The target was an Ig-like domain-containing protein from Boreoeutheria.

Target sequence: GDSVTQTEGVVTLPEKASLTLKCTYQSSYSGFLLWYVQYQNKELEMLLKSSLGNQKVTSRGFEATHISSDSSFHLQKSSGQTSDSAVYYCALSDK

Starting minibinder sequence: SLQEKKEELERVRQRIRRFQQLLQQARRYEERLERAGGGAEVRRAIRRLQEYIMRLVATIAFLQERQEELEEEIEEEERRLNQ

Co-folded model of the target and the binder:
Amino acid sequence: GDSVTQTEGVVTLPEKASLTLKCTYQSSYSGFLLWYVQYQNKELEMLLKSSLGNQKVTSRGFEATHISSDSSFHLQKSSGQTSDSAVYYCALSDK
Amino acid sequence: SLQEKKEELERVRQRIRRFQQLLQQARRYEERLERAGGGAEVRRAIRRLQEYIMRLVATIAFLQERQEELEEEIEEEERRLNQ
Repeated sequence: GDSVTQTEGVVTLPEKASLTLKCTYQSSYSGFLLWYVQYQNKELEMLLKSSLGNQKVTSRGFEATHISSDSSFHLQKSSGQTSDSAVYYCALSDK
Repeated sequence: SLQEKKEELERVRQRIRRFQQLLQQARRYEERLERAGGGAEVRRAIRRLQEYIMRLVATIAFLQERQEELEEEIEEEERRLNQ
């Protein structure tokens, strides 16, 4: 079956700090790699979505690059804010 | 039919709202367990809850893809009917 492994997703971020969360996946799939974010007392939001293949995606200052050879989709934001403190989830979606 | 697709879309949206509520409830419970602290049994409970949370996230992702599919199908059908 499909699985993901990620860095602990609960992030408390000081001002101007960088954020890096790792995500790797195991097994073949035919869908999307995704990062979701959940801010305090809010619904889960899709943050980034990548199709199969080597692709860099960005949204709201976040970026992730799907690297097939590493089976990775790491999340990065170089100039973070305290408002980026949230819970982050890496997911696979079958399509 | 177009009406059937719109009804399915509403059912999918309702399921997404329900799973979002379950996710928020699970997250609040996890935070309470983390604050309470405890021994190995509490840590095992937290890990099981985290696994459940990841399944909820996966379910929401699946439903949101279905929602997007239905929205696209409805838009396409509405265009055909308006020609």

All structures and binding effects described here were computed, not measured.

## Variant 1: Ala61Leu

Ala61, on the binder's second helix, rested against target Tyr36 and was replaced by leucine. For binding the target, the mutation was predicted to be highly detrimental. The complex could no longer be modelled with confidence, perhaps because a branched side chain needed more room than the tyrosine ring allowed. The starting design remained the baseline.

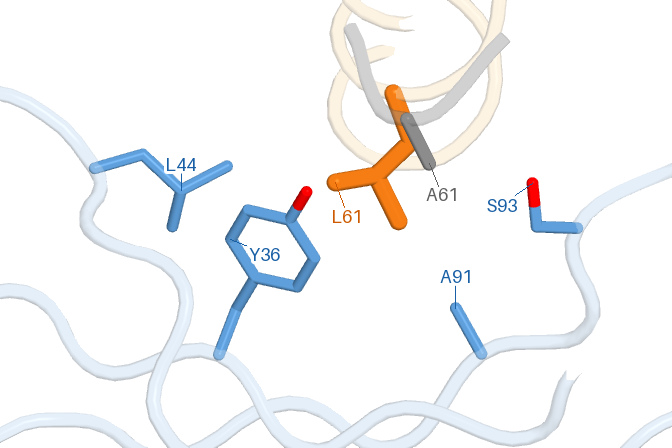
Ala61Leu, with the old side chain in gray, the new one in orange, and target Tyr36, Leu44, Ala91 and Ser93 in blue. Dashes in these pictures mark polar contacts in a single prediction; the text goes by what most predictions agree on, which may be fewer bonds.

## Variant 2: Ala61Met

The same alanine beside target Tyr36 became methionine, which is long but unbranched. With this mutation, affinity was expected to fall sharply. Again no reliable binding mode emerged, suggesting that flexibility could not make up for added volume.

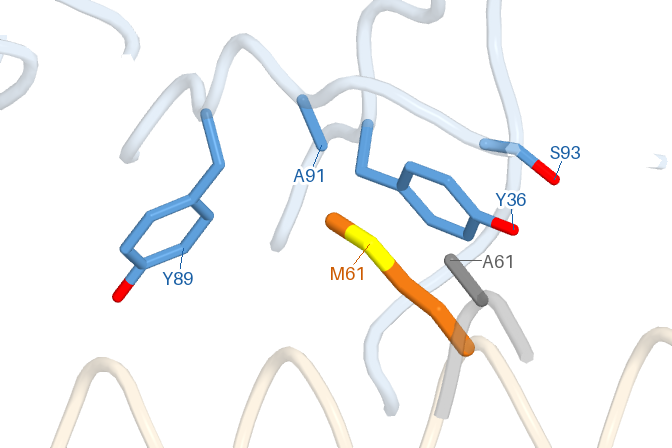
Ala61Met beside target Tyr36, Tyr89, Ala91 and Ser93.

## Variant 3: Val57Ala

One turn earlier on the second helix, Val57 lay against target Leu44 and Tyr89. Trimming it to alanine left a much weaker binder in the prediction. Its placement was uncertain, but removing two methyl groups plausibly left this hydrophobic patch underfilled.

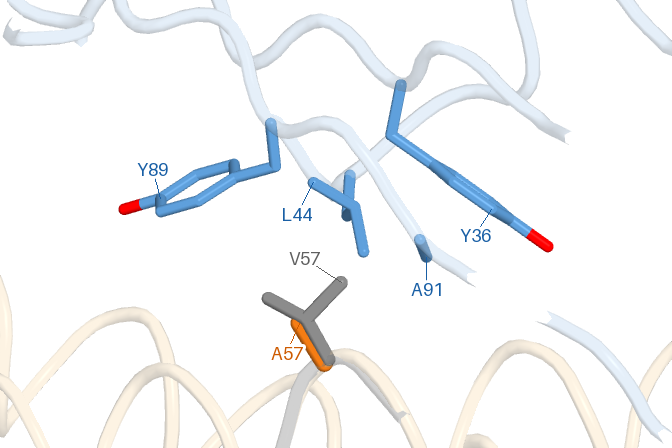
Val57Ala superimposed on the baseline pose, with target Tyr36, Leu44, Tyr89 and Ala91.

## Variant 4: Ala61Asn

Binder Ala61, the neighbour of target Tyr36, was changed to asparagine. This greatly weakened predicted affinity. There was no trustworthy pose to inspect; the amide probably added unwanted bulk, along with polar atoms that are costly to bury.

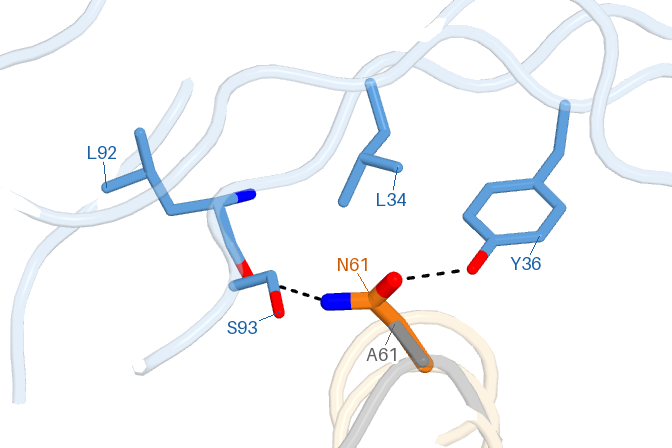
Ala61Asn with target Leu34, Tyr36, Leu92 and Ser93.

## Variant 5: Arg43Gln

Arg43, on the second helix, had no consistent contact with the target and was mutated to glutamine. The modelled interaction was essentially unaffected. Glutamine found no partner either, so the charge there seemed to matter little. The mutation was not kept.

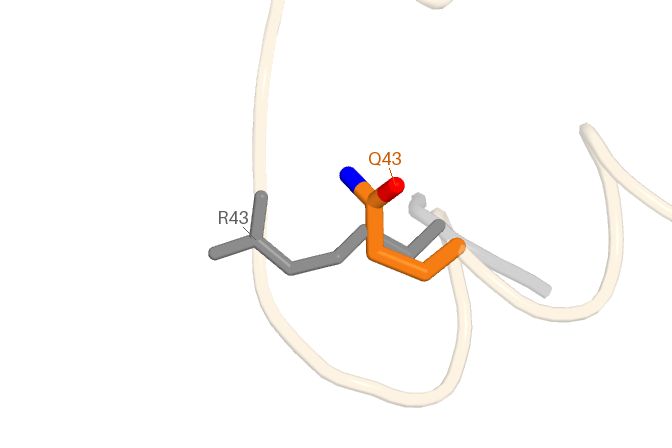
Arg43Gln, with no target residue near enough to be drawn.

## Variant 6: Glu31Thr

Threonine replaced Glu31, a first-helix residue with no persistent target contact. As far as predicted binding went, the mutation was neutral. Threonine also stayed unengaged, as would be expected outside the working interface, and the baseline retained glutamate.

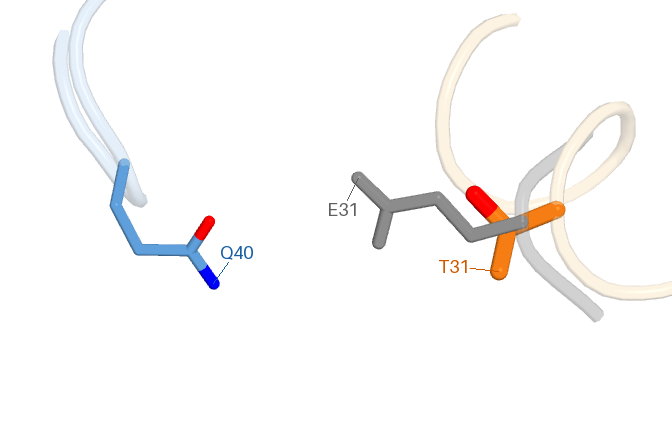
Glu31Thr shown with target Gln40.

## Variant 7: Gln20Leu

Gln20, on the first helix, lay along target Glu43 and Leu44 and hydrogen-bonded to the Leu44 backbone. With leucine in its place, affinity was predicted to decrease. Leucine only grazed these two loop residues, and its side chain could not form the hydrogen bond. Both losses probably contributed.

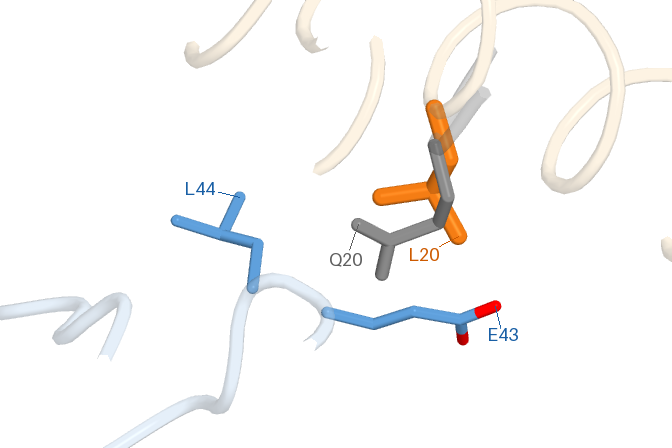
Gln20Leu next to target Glu43 and Leu44.

## Variant 8: Gln20Asn

Binder Gln20 was shortened to asparagine, preserving the amide that had met the target's Glu43–Leu44 loop. This made for a far weaker predicted binder. Asparagine kept the backbone hydrogen bond and the Glu43 contact but lost the packing against Leu44, so glutamine's length appeared to matter as well as its amide. The contacts did not explain why asparagine fared worse than leucine.

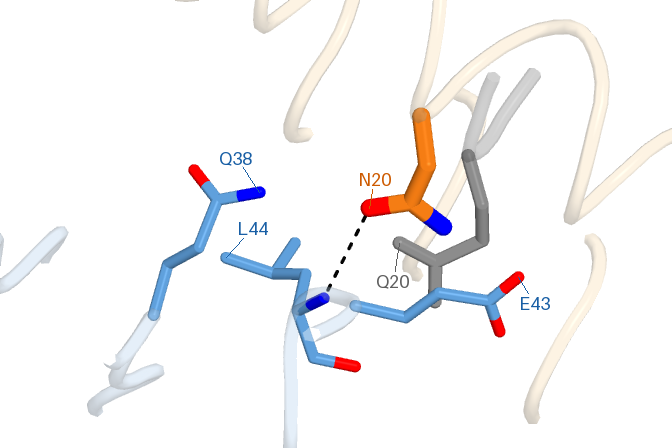
Gln20Asn with target Gln38, Glu43 and Leu44.

## Variant 9: Arg27Met

Arg27, on the first helix, leaned on target Val87 and was exchanged for methionine. Computed affinity dropped steeply. No dependable pose remained, leaving the cause unclear, although a long nonpolar chain was apparently no substitute for one ending in a charged, hydrogen-bonding group.

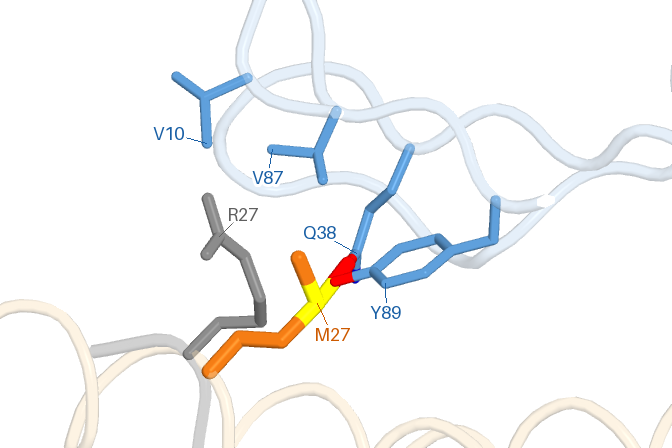
Arg27Met among target Val10, Gln38, Val87 and Tyr89.

## Variant 10: Val57Gly

Binder Val57 became glycine, removing the side chain that covered target Leu44 and Tyr89. In this variant, the modelled interaction was strongly disfavoured. As with alanine, the binder could not be placed reliably. Lost hydrophobic packing was the likely cause, and glycine may also have loosened the helix.

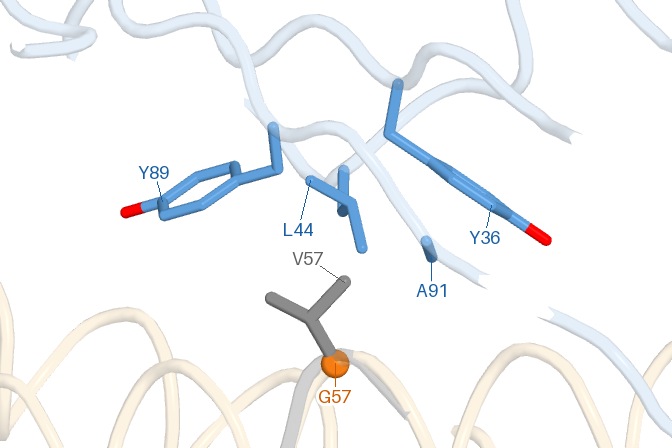
Val57Gly overlaid on the baseline pose, with target Tyr36, Leu44, Tyr89 and Ala91.

## Variant 11: Phe62Asn

Phe62, on the second helix, only brushed target Ser93 and was mutated to asparagine. For target binding, this was predicted to be beneficial. Asn62 formed a hydrogen bond to the backbone of target Asp94. A small amide probably suited this polar strand end better than a large ring with little to pack against. The variant became the baseline.

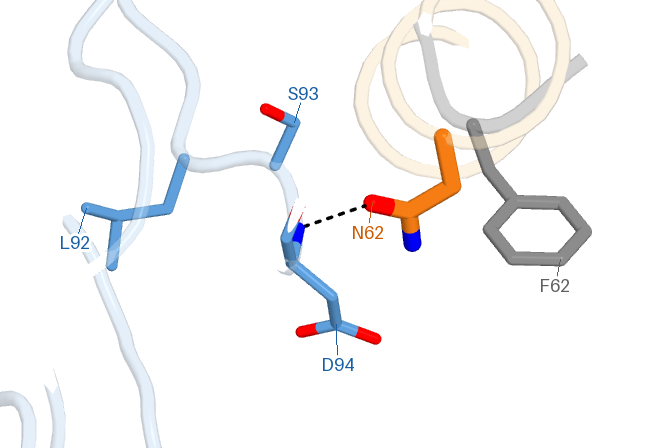
Phe62Asn alongside target Leu92, Ser93 and Asp94.

## Variant 12: Leu23Phe

In the new baseline, Leu23 on the first helix touched target Leu44. On changing it to phenylalanine, affinity was predicted to increase. The ring reached target Gln38 and Tyr89 as well as Leu44. Binder Arg27 also gained hydrogen bonds to Gln38 and Tyr89, and binder Gln24 settled against target Glu43. The larger side chain seemed to fill available space and help seat its neighbours. It was carried forward with Phe62Asn.

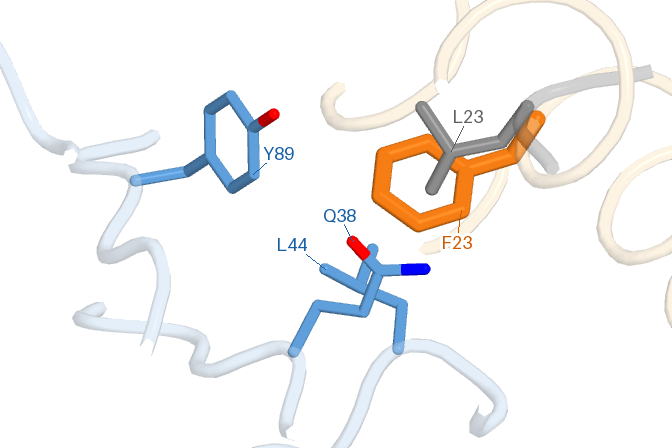
Leu23Phe with target Gln38, Leu44 and Tyr89.

## Variant 13: Val57Phe

Binder Val57, now in contact with target Tyr36, Leu44 and Tyr89, was enlarged to phenylalanine. The result was predicted to be a much weaker binder. The modelling gave no convincing arrangement of the complex. Since smaller residues had also fared badly, the site probably matched valine's size closely.

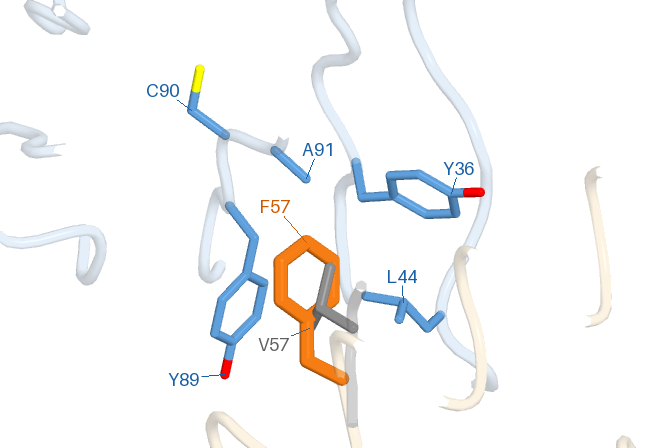
Val57Phe among target Tyr36, Leu44, Tyr89, Cys90 and Ala91.

## Variant 14: Ala61Gly

Glycine replaced binder Ala61, deleting the methyl group that touched target Tyr36. This weakened predicted affinity. Glycine scarcely reached the ring, and binder Gln64 lost its hydrogen bond to the same tyrosine. A close approach of like charges, binder Glu34 and target Glu8, also disappeared, apparently without compensating. Alanine seemed just large enough to pack without crowding, and it stayed.

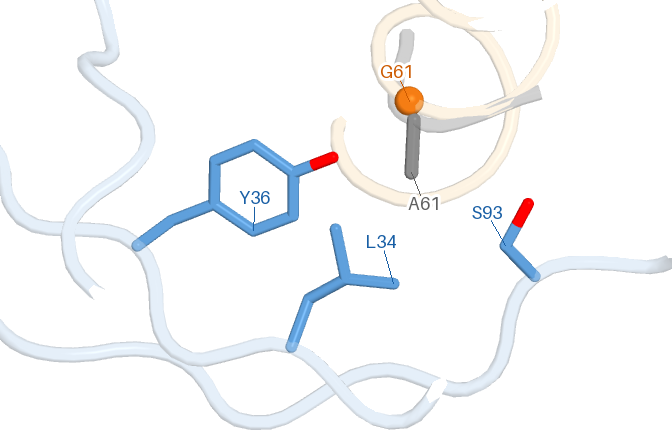
Ala61Gly near target Leu34, Tyr36 and Ser93.

## Variant 15: Glu65Ser

Glu65, on the second helix, lay against target Phe32 and Lys49 and formed a salt bridge with the lysine. With serine there, the predicted interaction was about unchanged. Serine made only glancing contact with target Phe32, Ser93 and Asp94. Binder Glu68, which also paired with Lys49 in the baseline, may have covered the loss, and the separation of binder Glu34 from target Glu8 may have helped. The baseline kept Glu65.

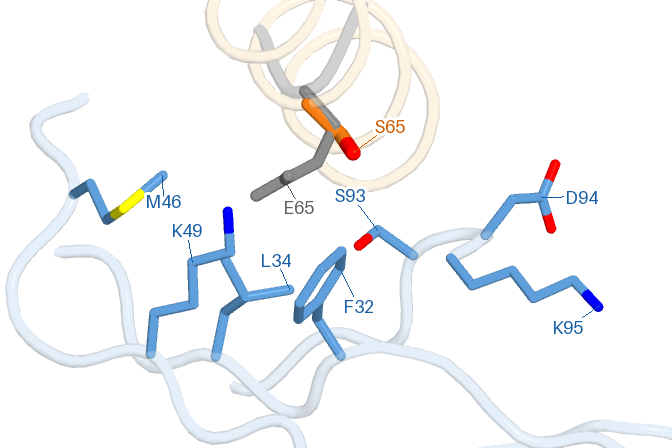
Glu65Ser with target residues including Phe32, Lys49, Ser93 and Asp94.

## Variant 16: Gln64Trp

Gln64, the second-helix residue hydrogen-bonded to target Tyr36, became tryptophan. In terms of computed binding, this was severely detrimental. The indole touched target Tyr36, Leu44, Glu45 and Met46, but the hydrogen bond was gone and binder Glu65 no longer packed against target Lys49. The bulky ring probably disturbed the fit, which neither its wider contact nor the parting of binder Glu34 and target Glu8 could offset.

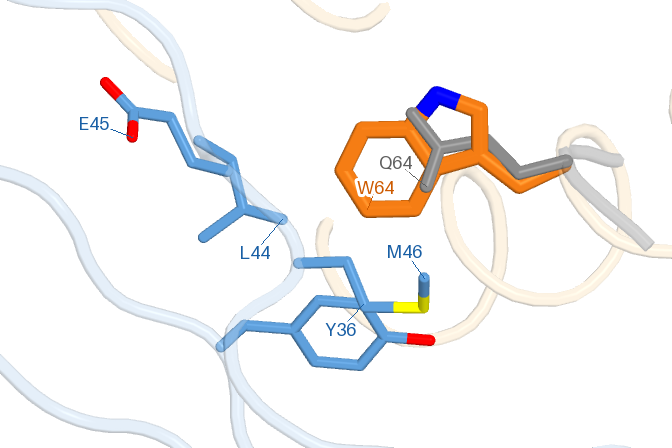
Gln64Trp beside target Tyr36, Leu44, Glu45 and Met46.

## Variant 17: Gln24Met

Gln24, on the first helix, rested on target Glu43. With methionine substituted, affinity was expected to stay roughly level. Met24 contacted target Asn41 and Lys42 instead, while binder Glu65 lost its packing against target Lys49 and binder Glu34 no longer sat near target Glu8. These changes may have cancelled out, and the mutation was not adopted.

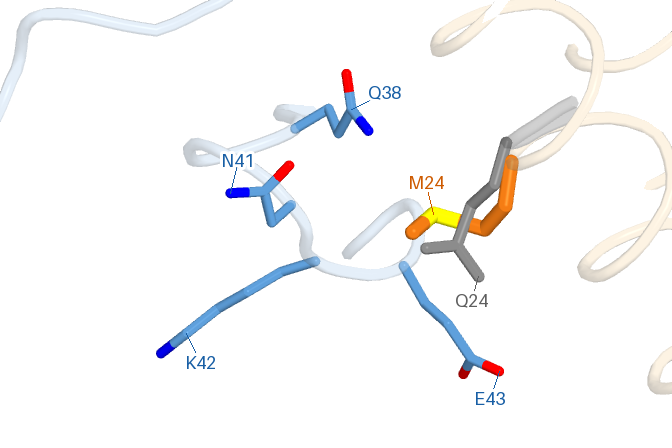
Gln24Met with target Gln38, Asn41, Lys42 and Glu43.

## Variant 18: Val57Tyr

Tyrosine replaced binder Val57 amid target Tyr36, Leu44 and Tyr89. The interaction was predicted to be heavily disfavoured. No pose could be assigned with confidence. As with phenylalanine, the ring was probably too large, and the hydroxyl offered no apparent rescue.

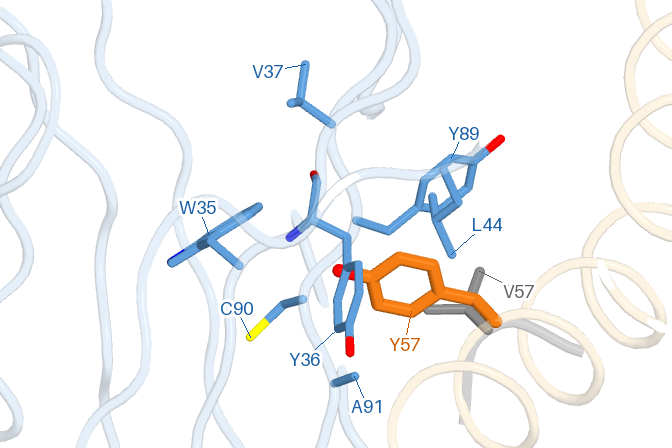
Val57Tyr placed on the baseline pose, with target residues including Tyr36, Leu44, Tyr89 and Ala91.

## The best design and what the target favours

The best design carried Leu23Phe and Phe62Asn. Its interface was modelled confidently, and it was predicted to bind far better than the start.

Final sequence: SLQEKKEELERVRQRIRRFQQLFQQARRYEERLERAGGGAEVRRAIRRLQEYIMRLVATIANLQERQEELEEEIEEEERRLNQ

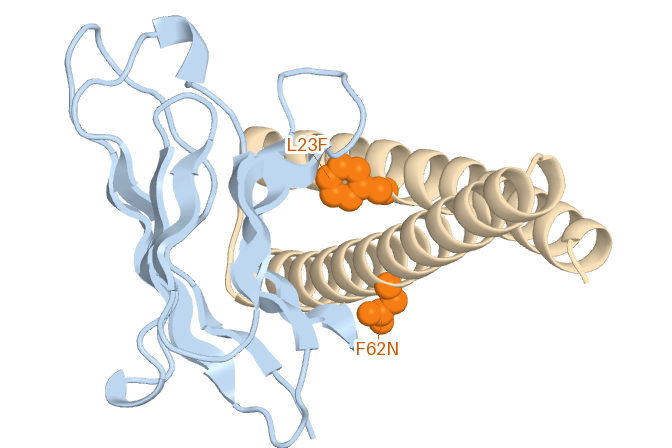
The final complex, with the target in pale blue, the binder in pale orange, and the Leu23Phe and Phe62Asn side chains as orange spheres.

The predictions favoured two helices fitted closely over target Tyr36, Leu44 and Tyr89, with each side chain sized to its site. Binder position 23 benefited from an aromatic ring, whereas position 57 preferred valine and position 61 alanine over every larger or smaller residue tried. Binder Ile53, Met54 and Ile60 completed this hydrophobic face but were not varied.

Around that core, the models favoured polar side chains able to reach specific target partners: Gln20 to the Leu44 backbone, Arg27 to Gln38 and Tyr89, Asn62 to the Asp94 backbone, and Gln64 to Tyr36. Binder Glu65 and Glu68 paired with target Lys49, although position 65, like 24, 31 and 43, tolerated the one substitution tested.

The predictions argued against resizing binder residues 57 and 61, shortening Gln20, or trading the polar groups at 20, 27 and 64 for hydrophobic ones, even when the replacement touched more of the target.